User: A tyrosine on one helix of my target, a bacterial four-helix bundle protein, is surrounded by side chains from a nanobody binder.

Target: MATFQRLEDIEVWQKARELTREVYTISGHGSFAKDFALRDQIRRASVSIMSNIAEGFERSGTAEFVQFLAVAKGSAGEVVSQIYVAGDQGYIDPDQRGQLLAMADEISRMIGGLMTYLRKSGIRGAKYKLTRNPKPETRNSQ

Starting binder: QVQLQESGGGLVQAGGSLRLSCAASGSDIINIFRGWYRQAPGKQREFVAISWGNREKVAGSVKGRFTISRDNAKNTVYLQMNSLEPEDTAVYYCNVFRLSYEYWGQGTQVTVSA

Here is the predicted structure of the unmutated complex.
Amino acid sequence: MATFQRLEDIEVWQKARELTREVYTISGHGSFAKDFALRDQIRRASVSIMSNIAEGFERSGTAEFVQFLAVAKGSAGEVVSQIYVAGDQGYIDPDQRGQLLAMADEISRMIGGLMTYLRKSGIRGAKYKLTRNPKPETRNSQ
Amino acid sequence: QVQLQESGGGLVQAGGSLRLSCAASGSDIINIFRGWYRQAPGKQREFVAISWGNREKVAGSVKGRFTISRDNAKNTVYLQMNSLEPEDTAVYYCNVFRLSYEYWGQGTQVTVSA
């Protein structure tokens, strides 16, 4: 397996999977389960995060990958909005809402970081400027 | 907690080859996103190569000359540099992207003489 890497090894996809699992759990019980419109919307949005990360990962170019990640990030924002609606309706308590918001925020930030990282491969040409020494890194002693 | 150490740099004549290595340590992780960048004196750091899954991209200026690869058993990323030109002279940095952070090595100097 030295040359293969799988979708499930991607940290942000695993986090999106965790959020999706929680979304299905909370939306499957009580009055939340009976609000078909919100339940379906939040489930679809959470699955969309996972699906778009997966599709972007499988594309052959970094620009395409970023495009799918942008959609995934939008879906994470959609989930945030829907978590607030669920809270306002009393479907989830403040602790559940806080947990879900923290998960969705972490996912959104992770997607954004990956997008930023991948975009560096799109910089072209001789846009050079004088700069200071490279940033400090954690490194082995010599 | 990821620590990266580059090696394999040095002085080489134009047309020559070098293979850079980047050993990752500090955690038992799968490095899904890995790359090579370079910085010439007085210039901004620029992209050289990136790899994820079974995919890769190299900068247009090095396409056909540079190849990124890895050895998961050694947790090591490689950059094979062929047909080197004086314009390739730079400090070469490997990086990995993990848990929303970029981790960078200290760099290894590559000098290509005319």

With both chains numbered sequentially, without antibody numbering, that is target Tyr117. What holds it?

Expert: The binder's Phe33, Ile50, Asn95, Phe97 and Glu102 all lie against it. Every structure and binding effect here is computed rather than measured, and may be mistaken.

User: The first trial makes binder substitutions N95Q and E102T in CDR3. Asn95 hydrogen-bonds to target Tyr117, and Glu102 forms a salt bridge with target Lys120. Should this be considered a gain-of-binding variant?

Expert: No, predicted binding is neutral, so the start remains the running best. Gln95 keeps the hydrogen bond, while Thr102 loses the bridge. The binder repositions and its Glu46 pairs with target Arg124, which may compensate.

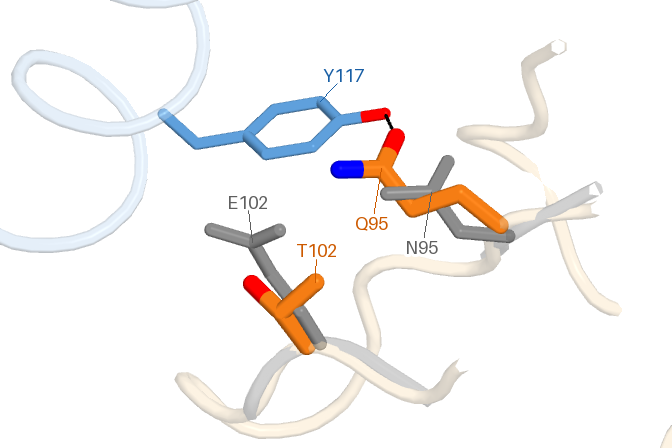
N95Q and E102T beside target Tyr117, with old side chains gray, new ones orange and target residues blue. Throughout, dashed lines are the polar contacts of just the one model drawn; the text follows the consensus of the predictions, so the two can differ.

User: Next come F33R and R34F in CDR1, with N54Q in CDR2. Phe33 rests against target Phe65, Leu114 and Tyr117, Arg34 hydrogen-bonds to target Gln5, and Asn54 grazes target Thr3. Does this weaken or strengthen the association?

Expert: It is predicted to weaken it greatly, leaving no reliable placement. Arginine probably suits that hydrophobic patch poorly, though the other substitutions may contribute.

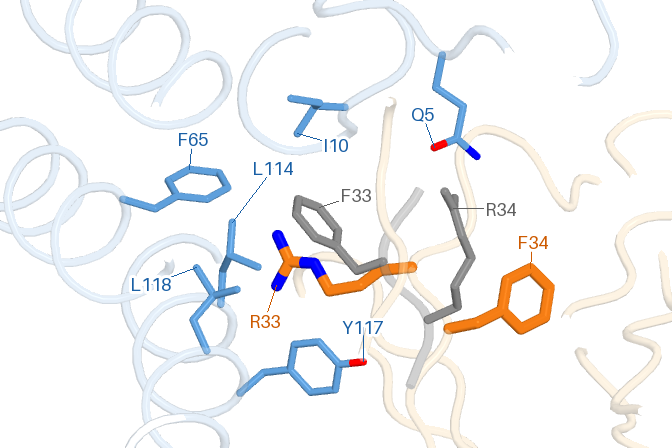
F33R and R34F overlaid on the earlier complex, near target Gln5, Phe65, Leu114 and Tyr117.

User: Gain, loss or no change from F33M, I50M and N54W? Phe33 and CDR2's Ile50 both contact target Tyr117, while Asn54 is peripheral.

Expert: A large predicted loss, with no dependable docking. Methionine is hydrophobic but flexible, so shape may matter here too. No single substitution can be blamed.

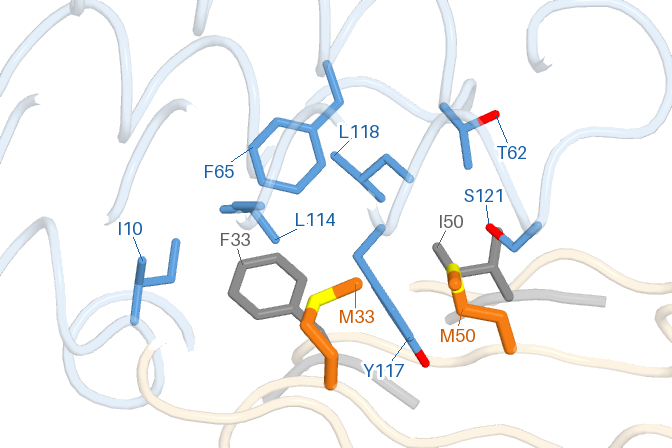
F33M and I50M near target Phe65, Leu114 and Tyr117.

User: Take I32V, K57W and S100L, one in each CDR. Ile32 contacts target Gln5, Asp9 and Ile10, Lys57 hydrogen-bonds to target Ser121's backbone, and Ser100 brushes target Arg109 and Met110. Do they strengthen the binder's hold?

Expert: No, modelled binding gets weaker. Val32 loses contact, Leu100 meets target Arg109, and Trp57 settles against target Gly61, Thr62 and Phe65. It may displace the binder's Trp52, which loses its hydrogen bond to target Phe57's backbone.

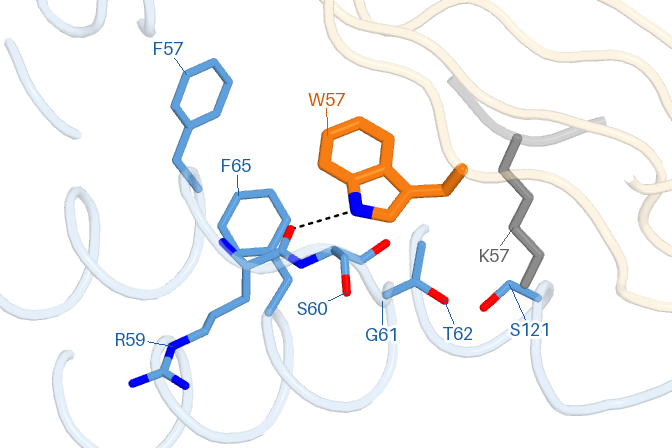
K57W near target Gly61, Thr62, Phe65 and Ser121.

User: In CDR3, Arg98 just reaches target Glu11, and Leu99 leans on it. Should R98K with L99G be considered a gain-of-binding variant?

Expert: Yes, it gains predicted binding and becomes the running best. Lys98 forms a salt bridge with target Glu11, and Gly99's backbone hydrogen-bonds to it. Polar partners plausibly suit this carboxylate better than leucine does, though the two effects cannot be separated.

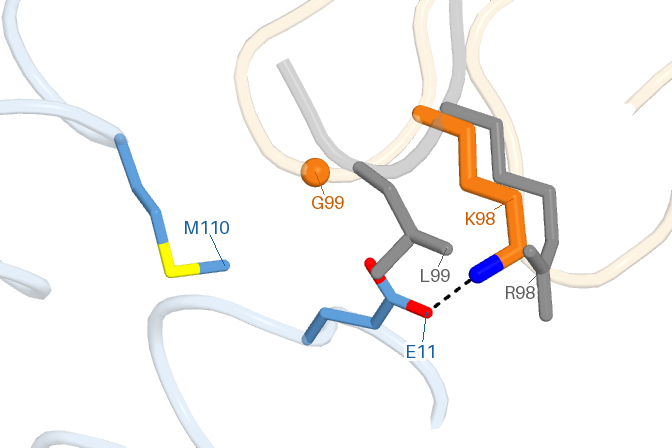
R98K and L99G beside target Glu11 and Met110.

User: Phe33 now also reaches target Ile10, while the backbones of Gly53 and Gly99 bond to target Gln5 and Glu11, respectively. Do F33V, G53D and G99A weaken or strengthen the association?

Expert: They weaken it sharply in the prediction, and placement becomes uncertain. Valine may be too short for the hydrophobic patch, and replacing glycines could restrict the loops.

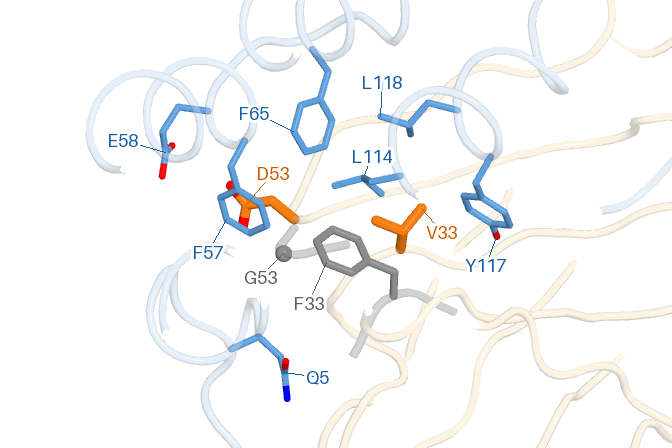
F33V and G53D near target Gln5, Phe65, Leu114 and Tyr117.

User: CDR1's Ile30 lies along target Thr3, Phe4 and Gln5. CDR2's Trp52 bonds to target Phe57's backbone and covers the stretch from Ser60 to Thr62, plus Phe65. Gain, loss or no change from I30N and W52Y?

Expert: No change is predicted, so neither is kept. Asn30 retains a backbone bond to target Gln5. Tyr52 still contacts target Phe57, Thr62 and Phe65, while binder Arg55 takes over the bond to Phe57, perhaps compensating.

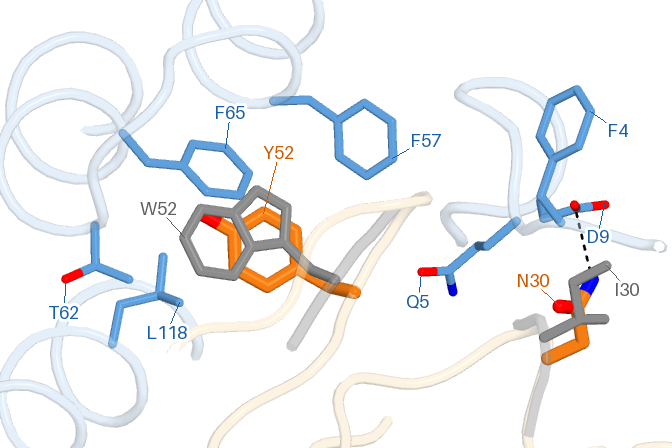
I30N and W52Y near target Gln5, Phe57, Thr62 and Phe65.

User: Ile32 and Gly53 both hydrogen-bond to target Gln5 through their backbones. Do I32S and G53Y strengthen the binder's hold?

Expert: No, computed binding stays roughly where it was, and the running best stands. Both bonds disappear as the binder moves, but Tyr53 lies against target Gln5 and Phe57, possibly offsetting the loss.

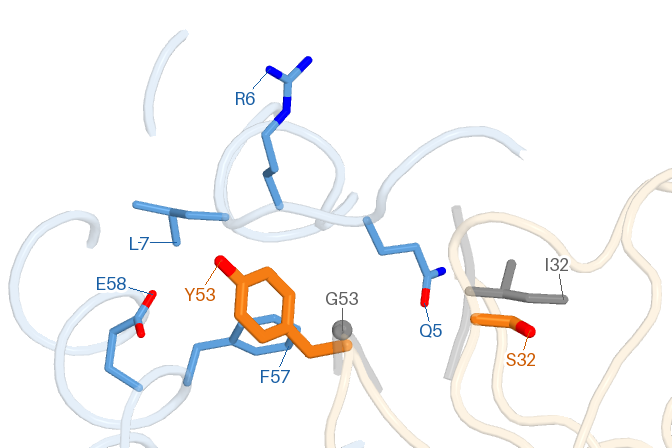
I32S and G53Y near target Gln5 and Phe57.

User: Now D28S, I30N and K57L. CDR1's Asp28 has no lasting contact, Ile30 lines the target's N-terminal loop, and Lys57 bonds to target Ser121. Should this count as a gain-of-binding variant?

Expert: Yes, it gains predicted binding and is the new running best. Asn30 keeps the backbone bond to target Gln5 and adds a hydrogen bond to target Asp9, which isoleucine's side chain cannot make. Leu57 meets target Thr62, and Ser28 stays unengaged. I30N featured in a neutral trial earlier, so the gain may depend on the combination.

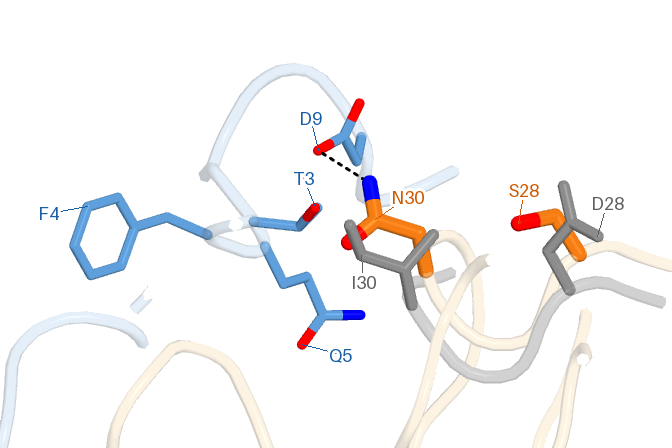
D28S and I30N near target Thr3, Gln5 and Asp9.

User: Ile32's backbone bonds to target Gln5. CDR2's Arg55 forms a salt bridge with target Glu58 and bonds to the backbone there and at Arg59. Do I32V and R55K weaken or strengthen the association?

Expert: They are predicted to strengthen it, and both enter the running best. Val32 keeps its bond, while Lys55 gives up arginine's polar contacts and rests against target Ser60. The binder repositions, but the contacts do not explain the gain.

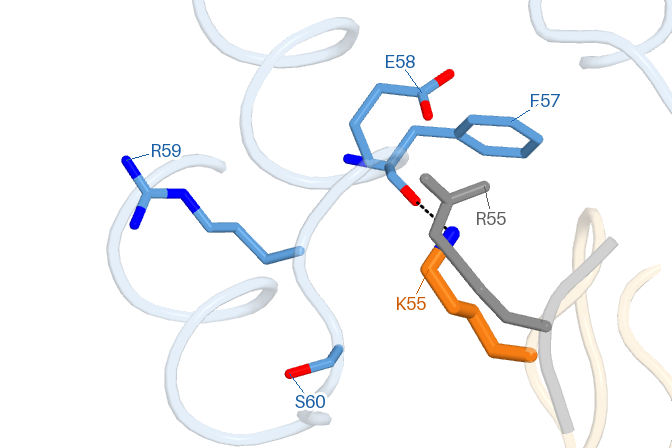
R55K near target Glu58, Arg59 and Ser60.

User: Gain, loss or no change from N30F, G53W and V58Q? Asn30 bonds to target Gln5 and Asp9, Gly53 bonds to Gln5, and CDR2's Val58 has no regular partner.

Expert: A large computed loss. Phe30 cannot keep the bond to target Asp9, and Gln58 finds no partner. Trp53 lodges among target Gln5, Leu7, Ile10, Phe57 and Glu58, while binder Val32 and Arg34 lose their bonds to Gln5. Disrupting that network may outweigh the added packing.

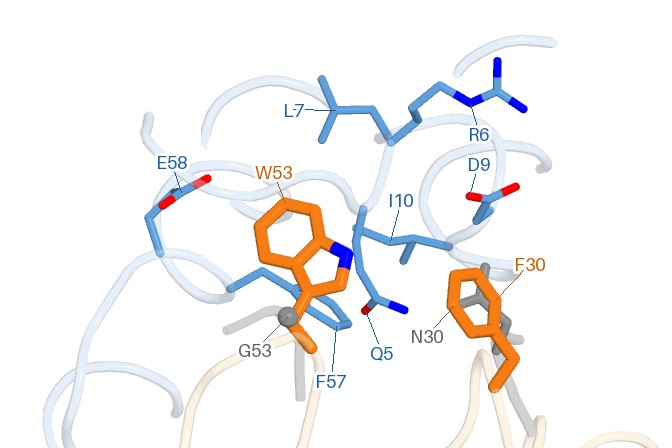
N30F and G53W near target Gln5, Asp9, Ile10 and Phe57.

User: Leu57 now skims target Ser60 and Gly61, and Lys98 pairs with target Glu11. Do L57E and K98R strengthen the binder's hold?

Expert: No, predicted binding gets much weaker. Glu57 hydrogen-bonds to target Thr62, but Arg98 hardly reaches target Glu11, and binder Gly35 loses its backbone bond to target Tyr117. Positive charge alone seems insufficient at position 98, although Glu57 may share the blame.

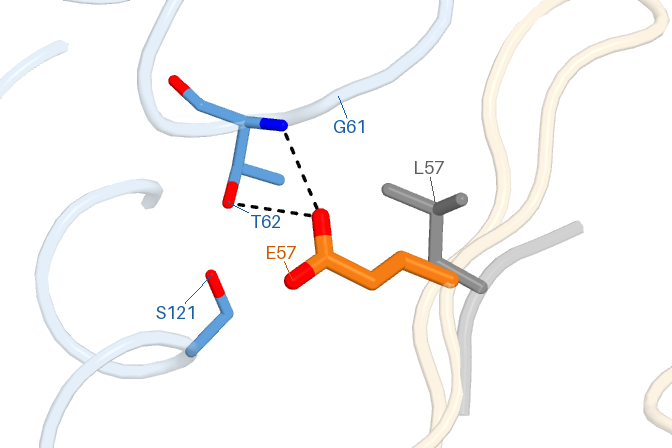
L57E near target Gly61, Thr62 and Ser121.

User: Consider N30H, F33L and G53S. Asn30 and Gly53 bond to target Gln5, Asn30 also to Asp9, and Phe33 covers the hydrophobic patch. Is this a gain-of-binding variant?

Expert: No, it loses heavily in predicted binding, with no trustworthy arrangement. Leucine may not replace a flat aromatic ring, though Phe33 has only been changed alongside other residues.

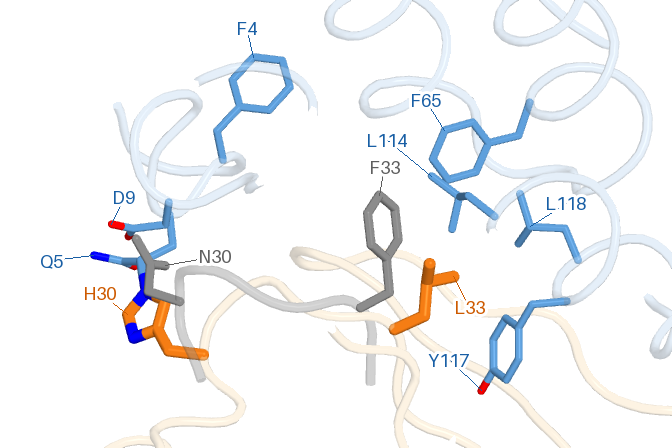
N30H and F33L near target Gln5, Asp9, Phe65 and Tyr117.

User: In CDR3, Phe97 lies over target Gly113, Leu114 and Tyr117, Ser100 grazes that helix, and Glu102 pairs with target Lys120. Do F97V, S100W and E102T weaken or strengthen the association?

Expert: They weaken it severely in the model, leaving its position unresolved. Glycine leaves room on the target helix that a ring may fill better than valine. E102T was tolerated earlier, so suspicion leans toward the other substitutions.

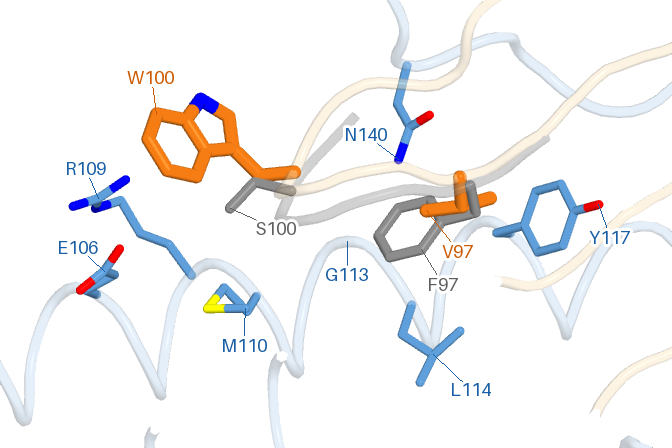
F97V and S100W overlaid on the earlier complex, near target Met110, Gly113, Leu114 and Tyr117.

User: Gain, loss or no change from W52F and V96E? Trp52 bonds to target Phe57's backbone and contacts Gly61, Thr62 and Phe65, while CDR3's Val96 brushes target Tyr117.

Expert: A large predicted loss. Phe52 touches only target Phe57, Glu96 has no stable contact, and CDR1 loses bonds to target Gln5 and Asp9. Since tyrosine was tolerated at 52, a larger ring with a polar group may be needed, or Glu96's charge may disturb the loop.

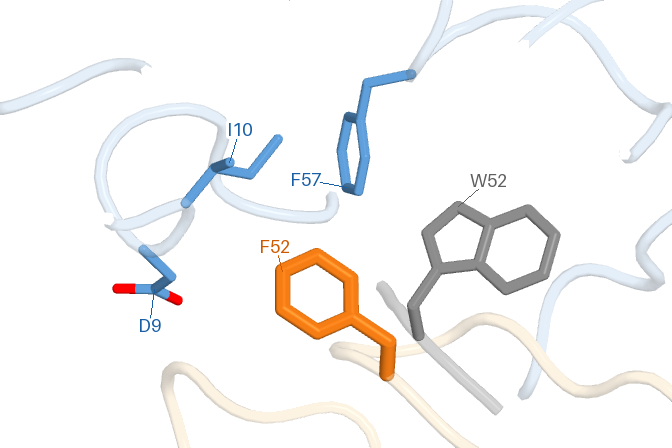
W52F near target Asp9, Ile10 and Phe57.

User: CDR1's Ile29 lightly touches target Gln5, and Lys98 pairs with target Glu11. Do I29V and K98T strengthen the binder's hold?

Expert: No, binding is expected to get weaker. Val29 loses contact, and binder Asn30 slides away from target Gln5. Thr98, short and uncharged, cannot form the salt bridge, a likely contributor.

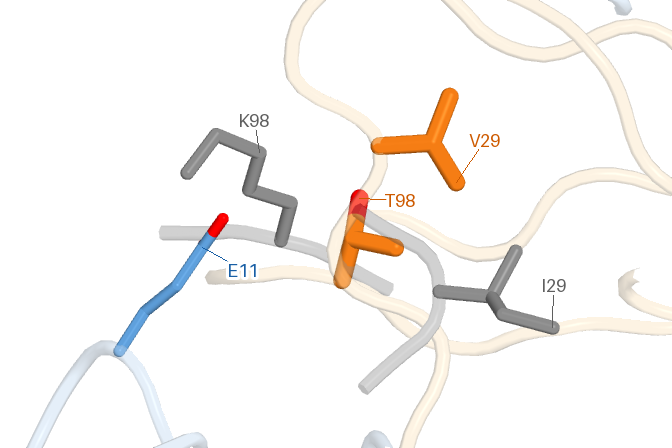
I29V and K98T with target Glu11.

User: Asn95 bonds to target Tyr117, while Tyr101, also in CDR3, has no consistent contact. Should N95Q with Y101D be considered a gain-of-binding variant?

Expert: No, it loses much of its predicted binding. Gln95 keeps the bond and Asp101 stays unengaged, yet the binder moves, losing backbone bonds to target Gln5 and Tyr117. N95Q was tolerated in the first trial, so Asp101 may act indirectly, but local contacts offer no explanation.

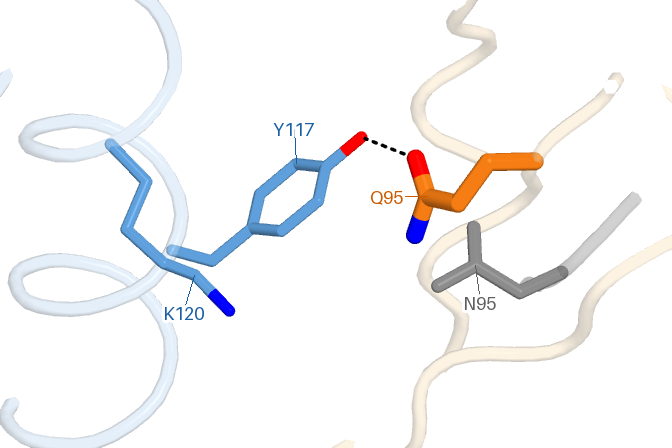
N95Q beside target Tyr117 and Lys120.

User: Asn95 and Phe97 both contact target Tyr117, and Phe97 also covers Gly113 and Leu114. Do N95Y and F97Y weaken or strengthen the association?

Expert: They are predicted to weaken it drastically, with no credible placement. Tyr95 may crowd target Tyr117, or Tyr97's hydroxyl may fit poorly against the helix.

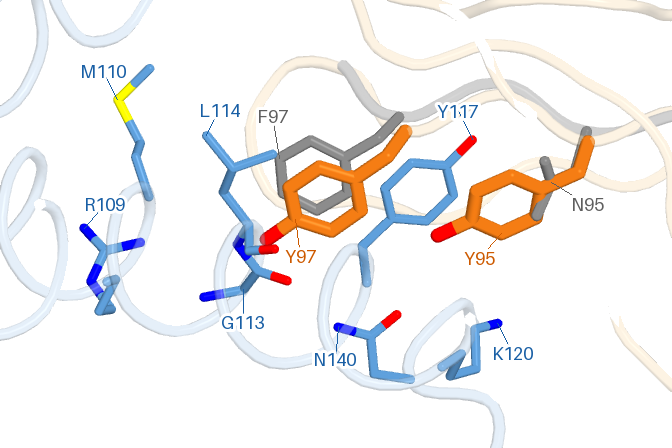
N95Y and F97Y overlaid on the earlier complex, near target Gly113, Leu114 and Tyr117.

User: Which design is best overall?

Expert: The one carrying D28S, I30N, I32V, R55K, K57L, R98K and L99G. It is predicted to bind far better than the start, with a confidently modelled interface.

Final binder: QVQLQESGGGLVQAGGSLRLSCAASGSSINNVFRGWYRQAPGKQREFVAISWGNKELVAGSVKGRFTISRDNAKNTVYLQMNSLEPEDTAVYYCNVFKGSYEYWGQGTQVTVSA

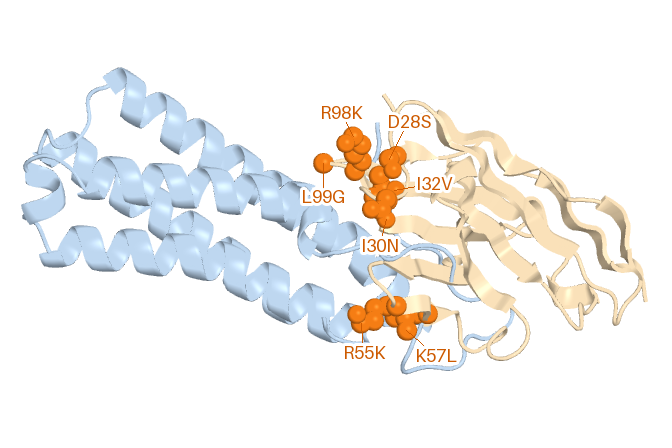
The final complex, with the target pale blue, the binder pale orange and side chains that differ from the start as orange spheres.

User: What does this target want from a binder?

Expert: The predictions favor an aromatic core, with binder Phe33 against target Ile10, Phe65, Leu114 and Tyr117, and Phe97 over target Gly113, Leu114 and Tyr117. A small amide at binder position 95 hydrogen-bonds to that tyrosine. Position 52 suits tryptophan, or possibly tyrosine, against target Phe57, Thr62 and Phe65.

Around the core, they favor polar partners: binder Asn30 for target Asp9, Lys98 and the Gly99 backbone for target Glu11, and Arg34 plus the backbones at 30, 32 and 53 for target Gln5.

They argue against replacing either phenylalanine, changing Lys98, putting tryptophan at 53 or 57, or adding acidic residues at 53, 57, 96 or 101. Each warning comes from combined substitutions, so the individual causes remain inferences.